Biochemist: The target is the 4Fe-4S-binding domain of the Fe-S cluster biogenesis protein NfuA from Actinomycetes: MTIDQAQLEQLKQTLQADDYRLDVDVQGDSADVAIVAGPDACEECLVPKPLMQSMLAPVLGVQPDSIRLTYPTDKA

The starting minibinder is: NDIREIFEKIKDILERVFDKHKKYARFLIRFLDLLKEQNNEKFLETAAKIFKAIIEITGDEEIREAYKELEEILQ

Backbone model:
Amino acid sequence: MTIDQAQLEQLKQTLQADDYRLDVDVQGDSADVAIVAGPDACEECLVPKPLMQSMLAPVLGVQPDSIRLTYPTDKA
Amino acid sequence: NDIREIFEKIKDILERVFDKHKKYARFLIRFLDLLKEQNNEKFLETAAKIFKAIIEITGDEEIREAYKELEEILQ
């Protein structure tokens, strides 16, 4: 199980440019990933969840379907 | 073989694929630009993985052709 820290940091920096924070918790063969919007974030600027999962999977060392991805638009 | 030229091709392709979602292209291009400045080999690898994911999601033939070009360069 190998996380690519360099690519993870690049993805975090890319999200921070649009005022998003990336919180990652890898649990064996699965991962919980939350994207948290700042006050100036543009929710329409996030790529579709399937694409985000596909980008994250090799970075986190898990399968795309094993990523529980939460976008800011998911909350009540 | 010129990394700058390759990046410009990738940028153009992403802008065309996401013409109605230009902010998606902007996000992907920004990420790849950061990698290009740090590590050319990692940049090429990551670009190929992104194109593969887009192919699987959309089935776009232009991305499929671009992925084959990247794969040849990585050999």
């Amino acid at each position: 199980m190998t996380i690519d820290q360099a690519q993870l940091e690049q993805l975090k920096q890319t999200l921070q440019a649009d005022d998003y924070r990336l919180d990652v918790d890898v649990q064996g063969d699965s991962a919980d990933v939350a994207i948290v919007a700042g006050p100036d974030a543009c929710e329409e600027c996030l790529v579709p969840k399937p694409l985000m999962q596909s980008m994250l999977a090799p970075v986190l060392g898990v399968q795309p379907d094993s990523i529980r991805l939460t976008y800011p638009t998911d909350k009540a | 073989n010129d990394i700058r030229e390759i990046f410009e091709k990738i940028k153009d392709i992403l802008e065309r694929v996401f013409d109605k979602h230009k902010k998606y292209a902007r996000f992907l291009i920004r990420f790849l630009d950061l990698l290009k400045e740090q590590n050319n080999e990692k940049f090429l690898e990551t670009a190929a993985k992104i194109f593969k994911a887009i192919i699987e999601i959309t089935g776009d033939e232009e991305i499929r052709e671009a992925y084959k070009e990247l794969e040849e360069i990585l050999q």

Structural biologist: All structures and binding effects here are computed, not measured.

Biochemist: Does L35I, in the binder's helix 2, strengthen binding?

Structural biologist: Yes, predicted binding is much stronger. Leu35 only grazes target Gln10, whereas Ile35 rests against both Gln7 and Gln10. Branching nearer the backbone probably fits this target helix better. This mutant becomes the reference, on which further substitutions are made.

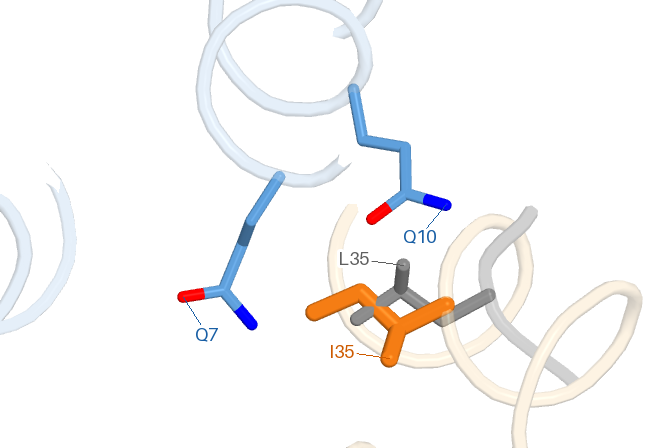
L35I beside target Gln7 and Gln10, with the old side chain gray, the new one orange and target residues blue. Here and below, any dashes link polar atoms that lie close in one sampled model; the text counts only contacts that most of the models share.

Biochemist: Do L28V, F31Q and L34S in helix 2, with I50V in helix 3, hurt or help?

Structural biologist: They hurt badly, and no reliable complex is predicted. In the reference, Leu28, Phe31 and Ile50 converge on target Met55, while Leu34 meets target Gln10. Smaller or more polar side chains plausibly undo this packing.

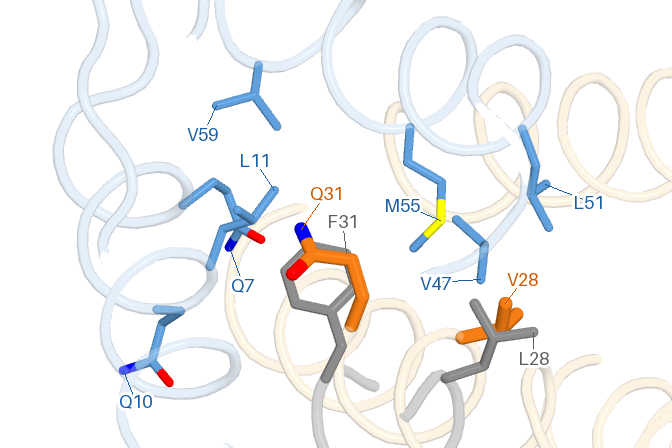
F31Q and L28V, with target residues including Leu11, Leu51 and Met55.

Biochemist: How would Y24Q and F31Y in helix 2, with K49N in helix 3, change engagement?

Structural biologist: They strengthen predicted engagement, giving a new reference. Gln24 gives up tyrosine's contact with target Pro48 but hydrogen-bonds to the target's Leu46 backbone. Tyr31 keeps phenylalanine's packing and adds a hydrogen bond to target Gln7. Asn49 trades lysine's contact with target Pro58 for a bond to the Ser54 backbone. Any of these bonds could contribute.

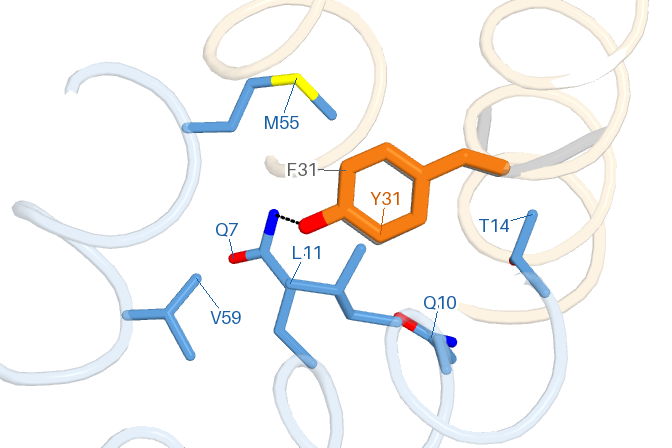
F31Y among target residues including Gln7, Leu11 and Met55.

Biochemist: Do Q24I, R30E and L34H, all in helix 2, strengthen binding?

Structural biologist: No, predicted binding gets weaker. Ile24 loses the hydrogen bond to target Leu46, and Glu30 cannot form arginine's salt bridge with target Asp18. His34 gains a hydrogen bond to target Thr14, apparently too little to compensate.

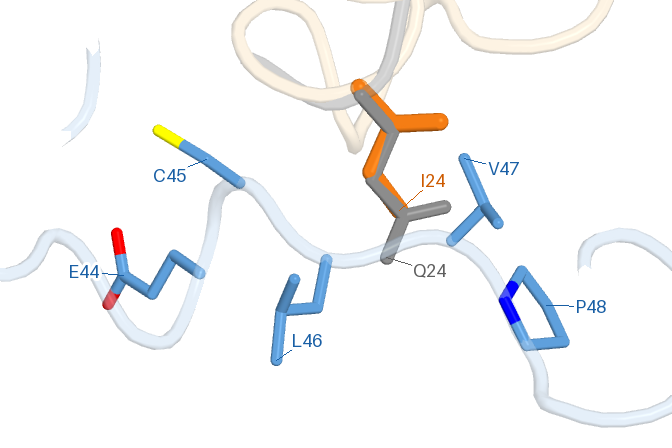
Q24I beside the target stretch from Glu44 to Pro48.

Biochemist: Do F18N in a loop, K23P in helix 2 and I54V in helix 3 help or hurt?

Structural biologist: They hurt predicted binding greatly. Pro23 loses lysine's salt bridge with target Glu44, and Val54 scarcely reaches target Leu51, which isoleucine covers. The bonds from Gln24 and Arg26 to target Leu46 and Asp18 also disappear, perhaps because proline distorts the helix.

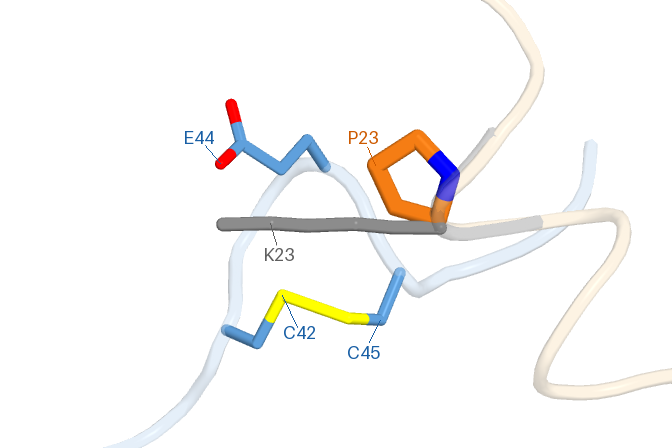
K23P with target Cys42, Glu44 and Cys45.

Biochemist: What would F18V and K23L, with T46N in helix 3, do to engagement?

Structural biologist: They weaken it sharply in the model. Leu23 contacts target Pro48 but cannot pair with Glu44, Asn46 lacks threonine's hydrogen bond to target Gln7, and Gln24 lets go of target Leu46 and Val47. New packing elsewhere seems a poor replacement for these polar links.

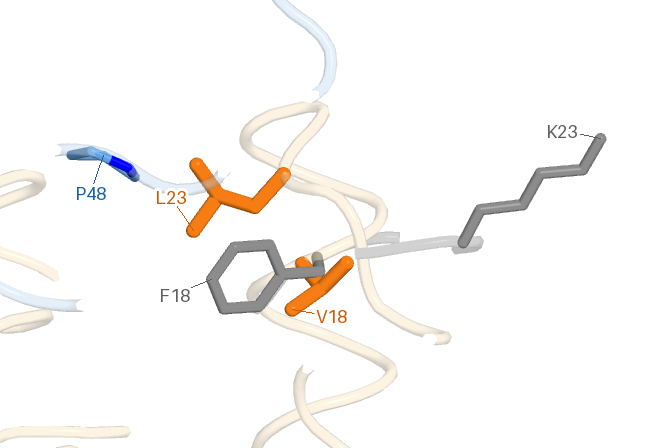
K23L and F18V with target Pro48, the old binder superimposed on the new pose.

Biochemist: Is binding stronger with Q24L, Y31N and L34Y?

Structural biologist: No, it is predicted to be far weaker, with no dependable placement of the binder. Leucine cannot make Gln24's side-chain hydrogen bond, and asparagine is probably too small to replace Tyr31 against target Leu11 and Met55.

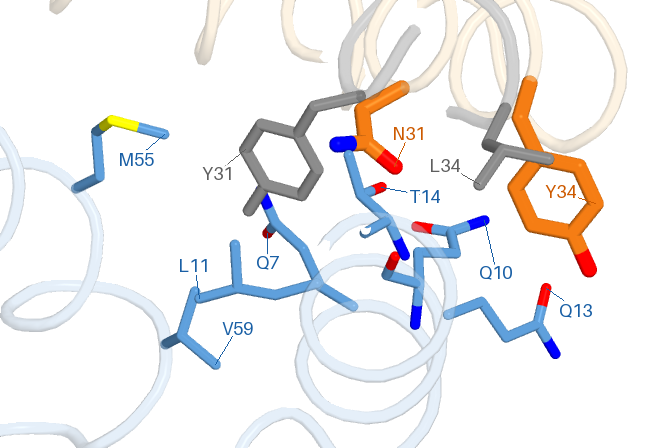
Y31N and L34Y overlaid on the reference pose, near target Gln10, Leu11 and Met55.

Biochemist: Does the loop substitution D60S hurt or help?

Structural biologist: Neither, by prediction. Both aspartate and serine lack a lasting target contact here. Phe27 loses contact with target Val47 at no evident cost, and the reference stays.

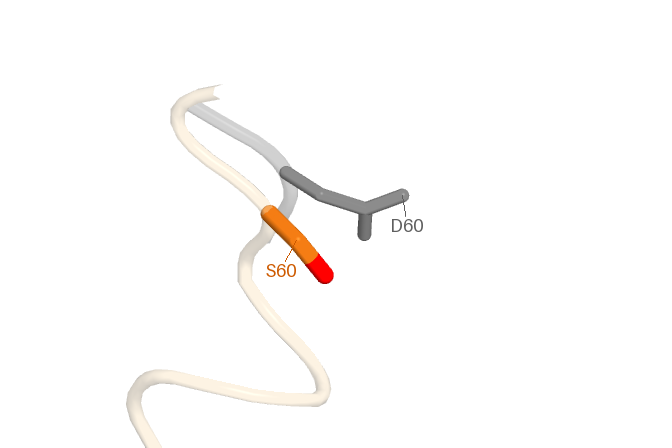
D60S, with no target residue close enough to draw.

Biochemist: How would A53K and I57M in helix 3, together with D60S, change engagement?

Structural biologist: They leave predicted engagement about the same. Ala53 merely brushes target Leu51 and Ser54, while Lys53 lies against both and Pro50. Met57 exchanges isoleucine's contact with target Pro50 for Pro48. The extra packing brings no clear gain, so these are not adopted.

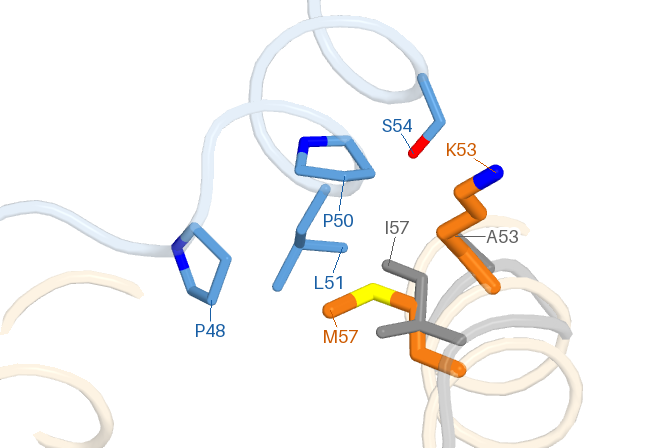
I57M and A53K with target Pro48, Pro50, Leu51 and Ser54.

Biochemist: Do L28F, Y31A and L34I strengthen binding?

Structural biologist: No, predicted binding gets much weaker, and no convincing complex emerges. Alanine removes Tyr31's ring and its hydrogen bond to target Gln7. Phenylalanine may also crowd the space Leu28 occupies among target Val47, Leu51 and Met55.

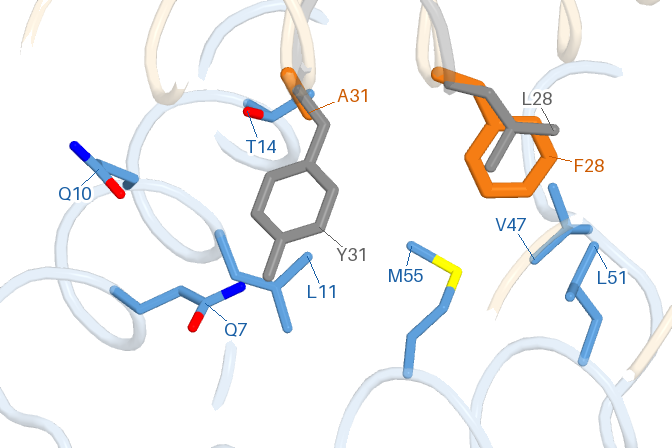
Y31A and L28F overlaid on the reference pose, near target Gln7, Val47, Leu51 and Met55.

Biochemist: Do I13V and E15R in helix 1, with E65R in helix 4, help or hurt?

Structural biologist: Neither: computed binding is about the same, and the reference stands. None of these positions holds a contact with the target before or after, which may explain why even charge reversals are tolerated.

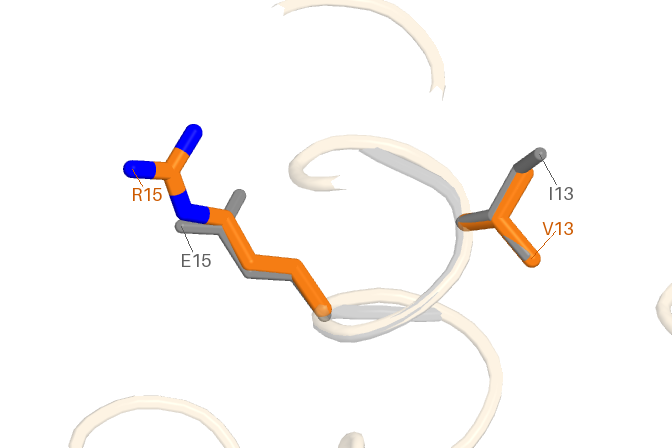
I13V and E15R, with no target residue within drawing range.

Biochemist: How does engagement respond to Y31I and Q38E in helix 2, plus I50R?

Structural biologist: Predicted engagement weakens greatly, leaving the binder's position uncertain. Ile31 lacks tyrosine's ring and hydroxyl, Glu38 replaces an amide that hydrogen-bonds to target Gln10, and Arg50 puts a charge where isoleucine meets target Met55. Each could be costly.

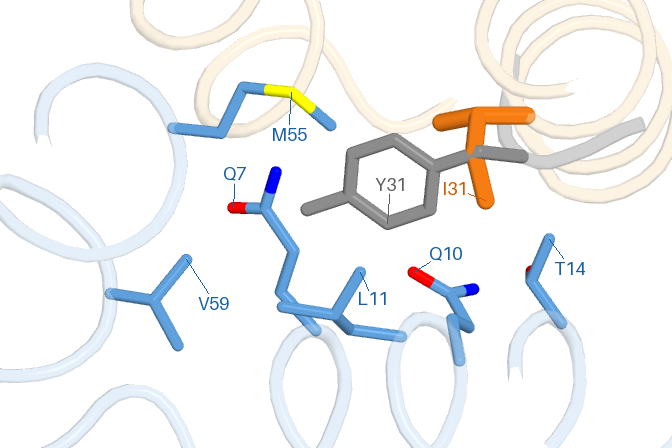
Y31I with target residues including Gln7, Leu11 and Met55.

Biochemist: Do Q24I, F27H and I35N in helix 2, plus I57Y, strengthen binding?

Structural biologist: No, expected binding is far weaker, with no trustworthy arrangement to inspect. In the reference, Phe27 sits against target Thr14, Leu15, Val47 and Met52, a largely nonpolar patch that probably suits histidine poorly. The other substitutions also replace contacting residues, so the cause may be shared.

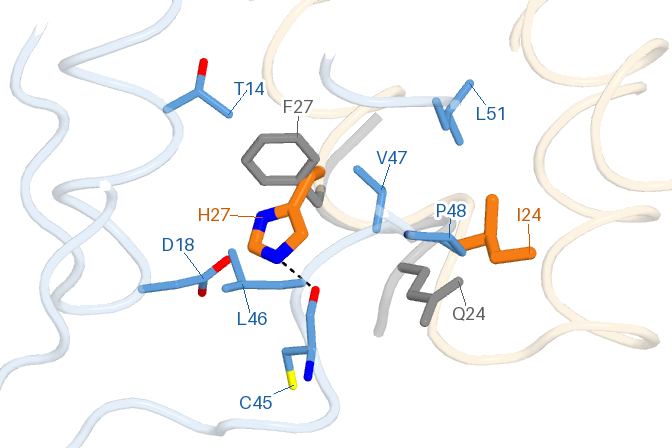
F27H and Q24I with target residues including Thr14, Leu46 and Val47.

Biochemist: Do R26Y, F27L and R30H, along helix 2, hurt or help?

Structural biologist: They hurt severely in the prediction. Both arginine salt bridges to target Asp18 vanish, and Leu27 keeps target Thr14 and Leu15 but misses Val47 and Met52. This region appears to prefer positive charges beside a large hydrophobic group.

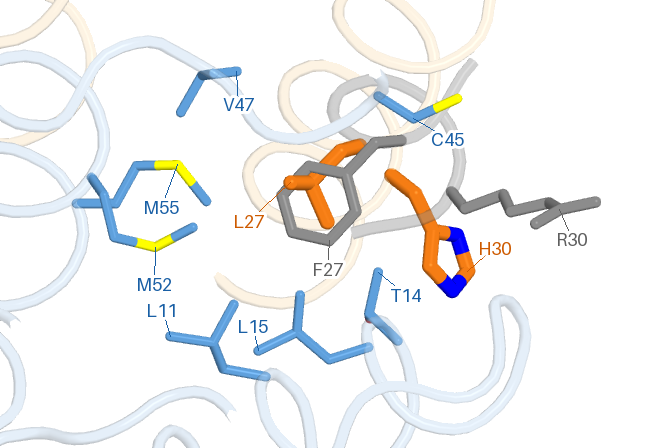
F27L and R30H with target residues including Thr14, Leu15 and Met52.

Biochemist: How would F18I, F27M, L34F and Q38H change engagement?

Structural biologist: They weaken modelled engagement drastically, and no binding mode is well supported. The Phe27 ring goes, and Leu34 and Gln38, both partners of target Gln10, become aromatic. Their separate effects cannot be told apart.

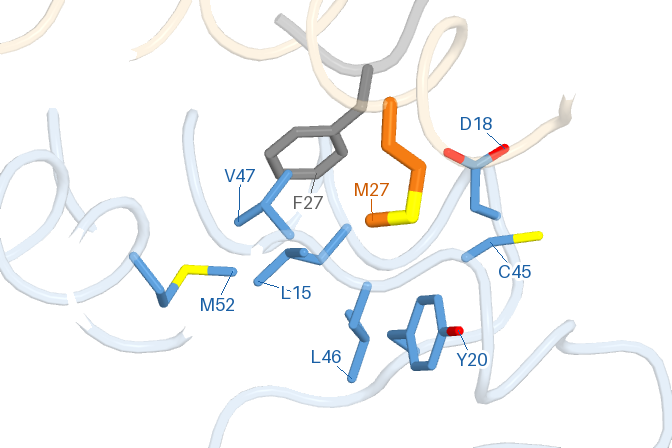
F27M with target residues including Leu15, Val47 and Met52.

Biochemist: Does binding strengthen with F51L and I57M in helix 3 and K68E in helix 4?

Structural biologist: Yes, predicted binding strengthens, making this the reference. Flexible Met57 keeps isoleucine's contacts with target Pro50 and Leu51 and adds Pro48, though some packing elsewhere is lost. Binder positions 51 and 68 have no persistent target contact before or after. Since I57M also appears in a neutral mutant, the contacts do not fully explain the gain.

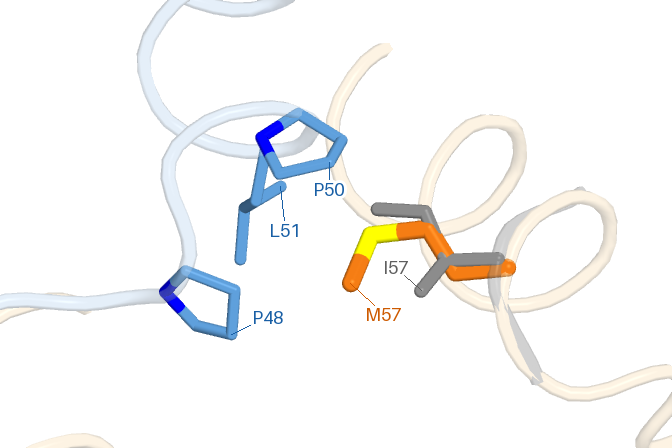
I57M beside target Pro48, Pro50 and Leu51.

Biochemist: Do E15R and Q38S, with E41R and A53K in helix 3, help or hurt?

Structural biologist: They help predicted binding, and all enter the reference. Ser38 preserves glutamine's hydrogen bond to target Gln10, and the longer Lys53 lies along target Pro50, Leu51 and Ser54. Positions 15 and 41 still make no stable contact. A53K and E15R each occur in neutral mutants too, so the source of the gain is unclear.

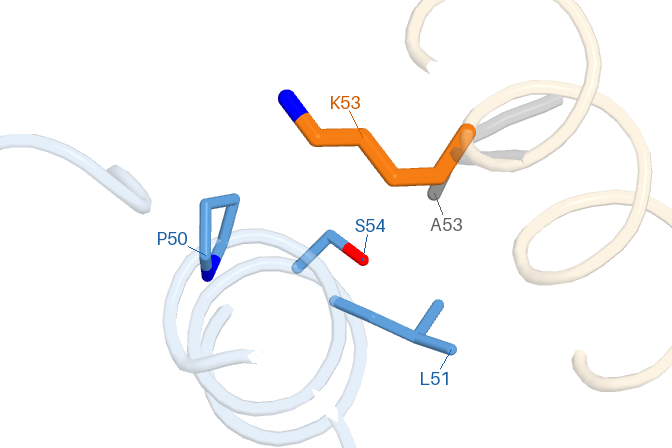
A53K beside target Pro50, Leu51 and Ser54.

Biochemist: How would E5R in helix 1, H21K in a loop and N40G in helix 3 affect engagement?

Structural biologist: Predicted engagement is essentially unchanged, so the reference stays. Neither the old nor the new residues touch the target consistently.

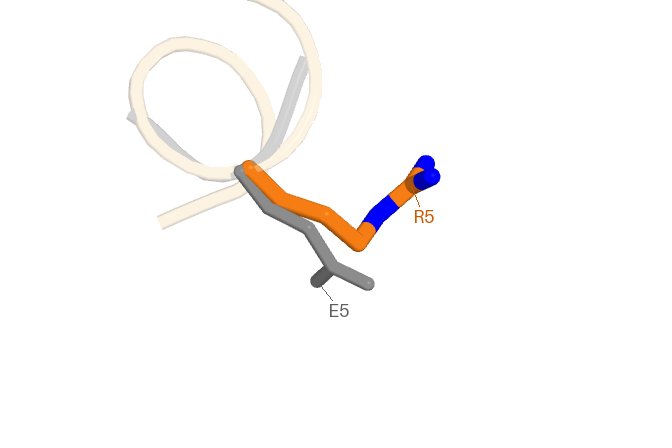
E5R, with no target residue near enough to show.

Biochemist: Does L34K strengthen binding?

Structural biologist: No, predicted binding gets much weaker. Lys34 touches target Gln10 and Gln13 but loses Leu34's backbone hydrogen bond to Gln10. Ile35 also parts from target Gln7, and Asn49 from target Ser54, suggesting that this one substitution shifts how the binder sits. It is not kept.

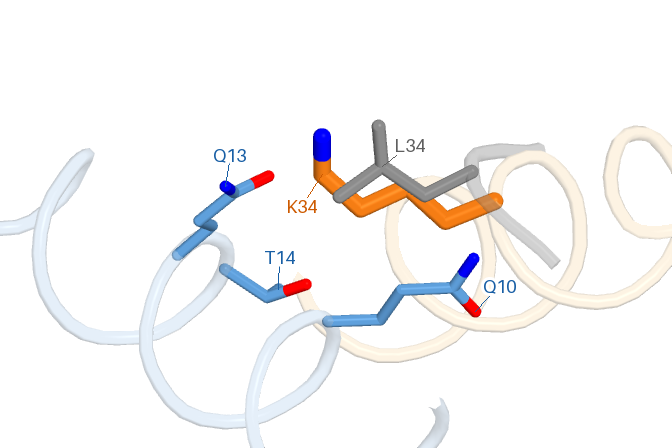
L34K with target Gln10, Gln13 and Thr14.

Biochemist: Which design is best overall?

Structural biologist: The one carrying E15R, Y24Q, F31Y, L35I, Q38S, E41R, K49N, F51L, A53K, I57M and K68E. It has a confidently modelled interface and is predicted to bind far better than the starting design: NDIREIFEKIKDILRRVFDKHKKQARFLIRYLDLIKESNNRKFLETAANILKKIIEMTGDEEIREAYEELEEILQ

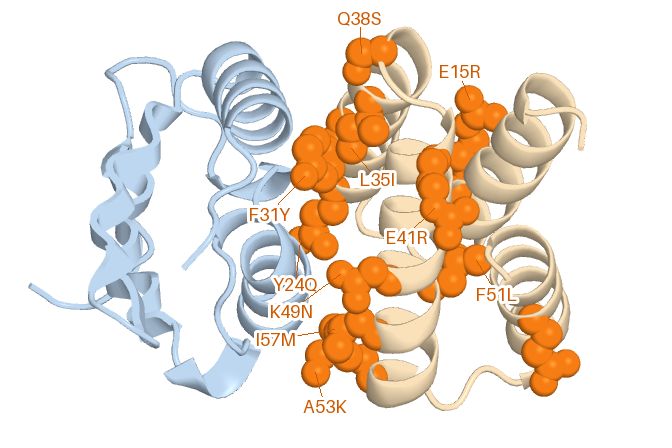
The final complex, with the target pale blue, the binder pale orange and side chains that differ from the start as orange spheres.

Biochemist: What does this target want from a binder?

Structural biologist: The predictions favor a hydrophobic center carried mainly by helix 2: Phe27 against target Leu15 and Met52, and Leu28 and an aromatic residue at 31 joining Ile50 around target Met55. Beside target Gln7 and Gln10, they prefer isoleucine over leucine at 35 and leucine over lysine at 34, both shown by single substitutions.

Around that center, they favor Arg26 and Arg30 opposite target Asp18, Lys23 near target Glu44, and hydrogen-bonding side chains: Gln24 and Asn49 for the target backbone, Tyr31 and Thr46 for target Gln7, and Ser38 for target Gln10. Long side chains at 53 and 57 fit around target Pro48 and Pro50. These preferences are less certain, because they come from combined substitutions.

The predictions argue against removing the rings at 27 and 31, giving up the salt bridges to target Asp18, or placing proline at 23, lysine at 34 or arginine at 50.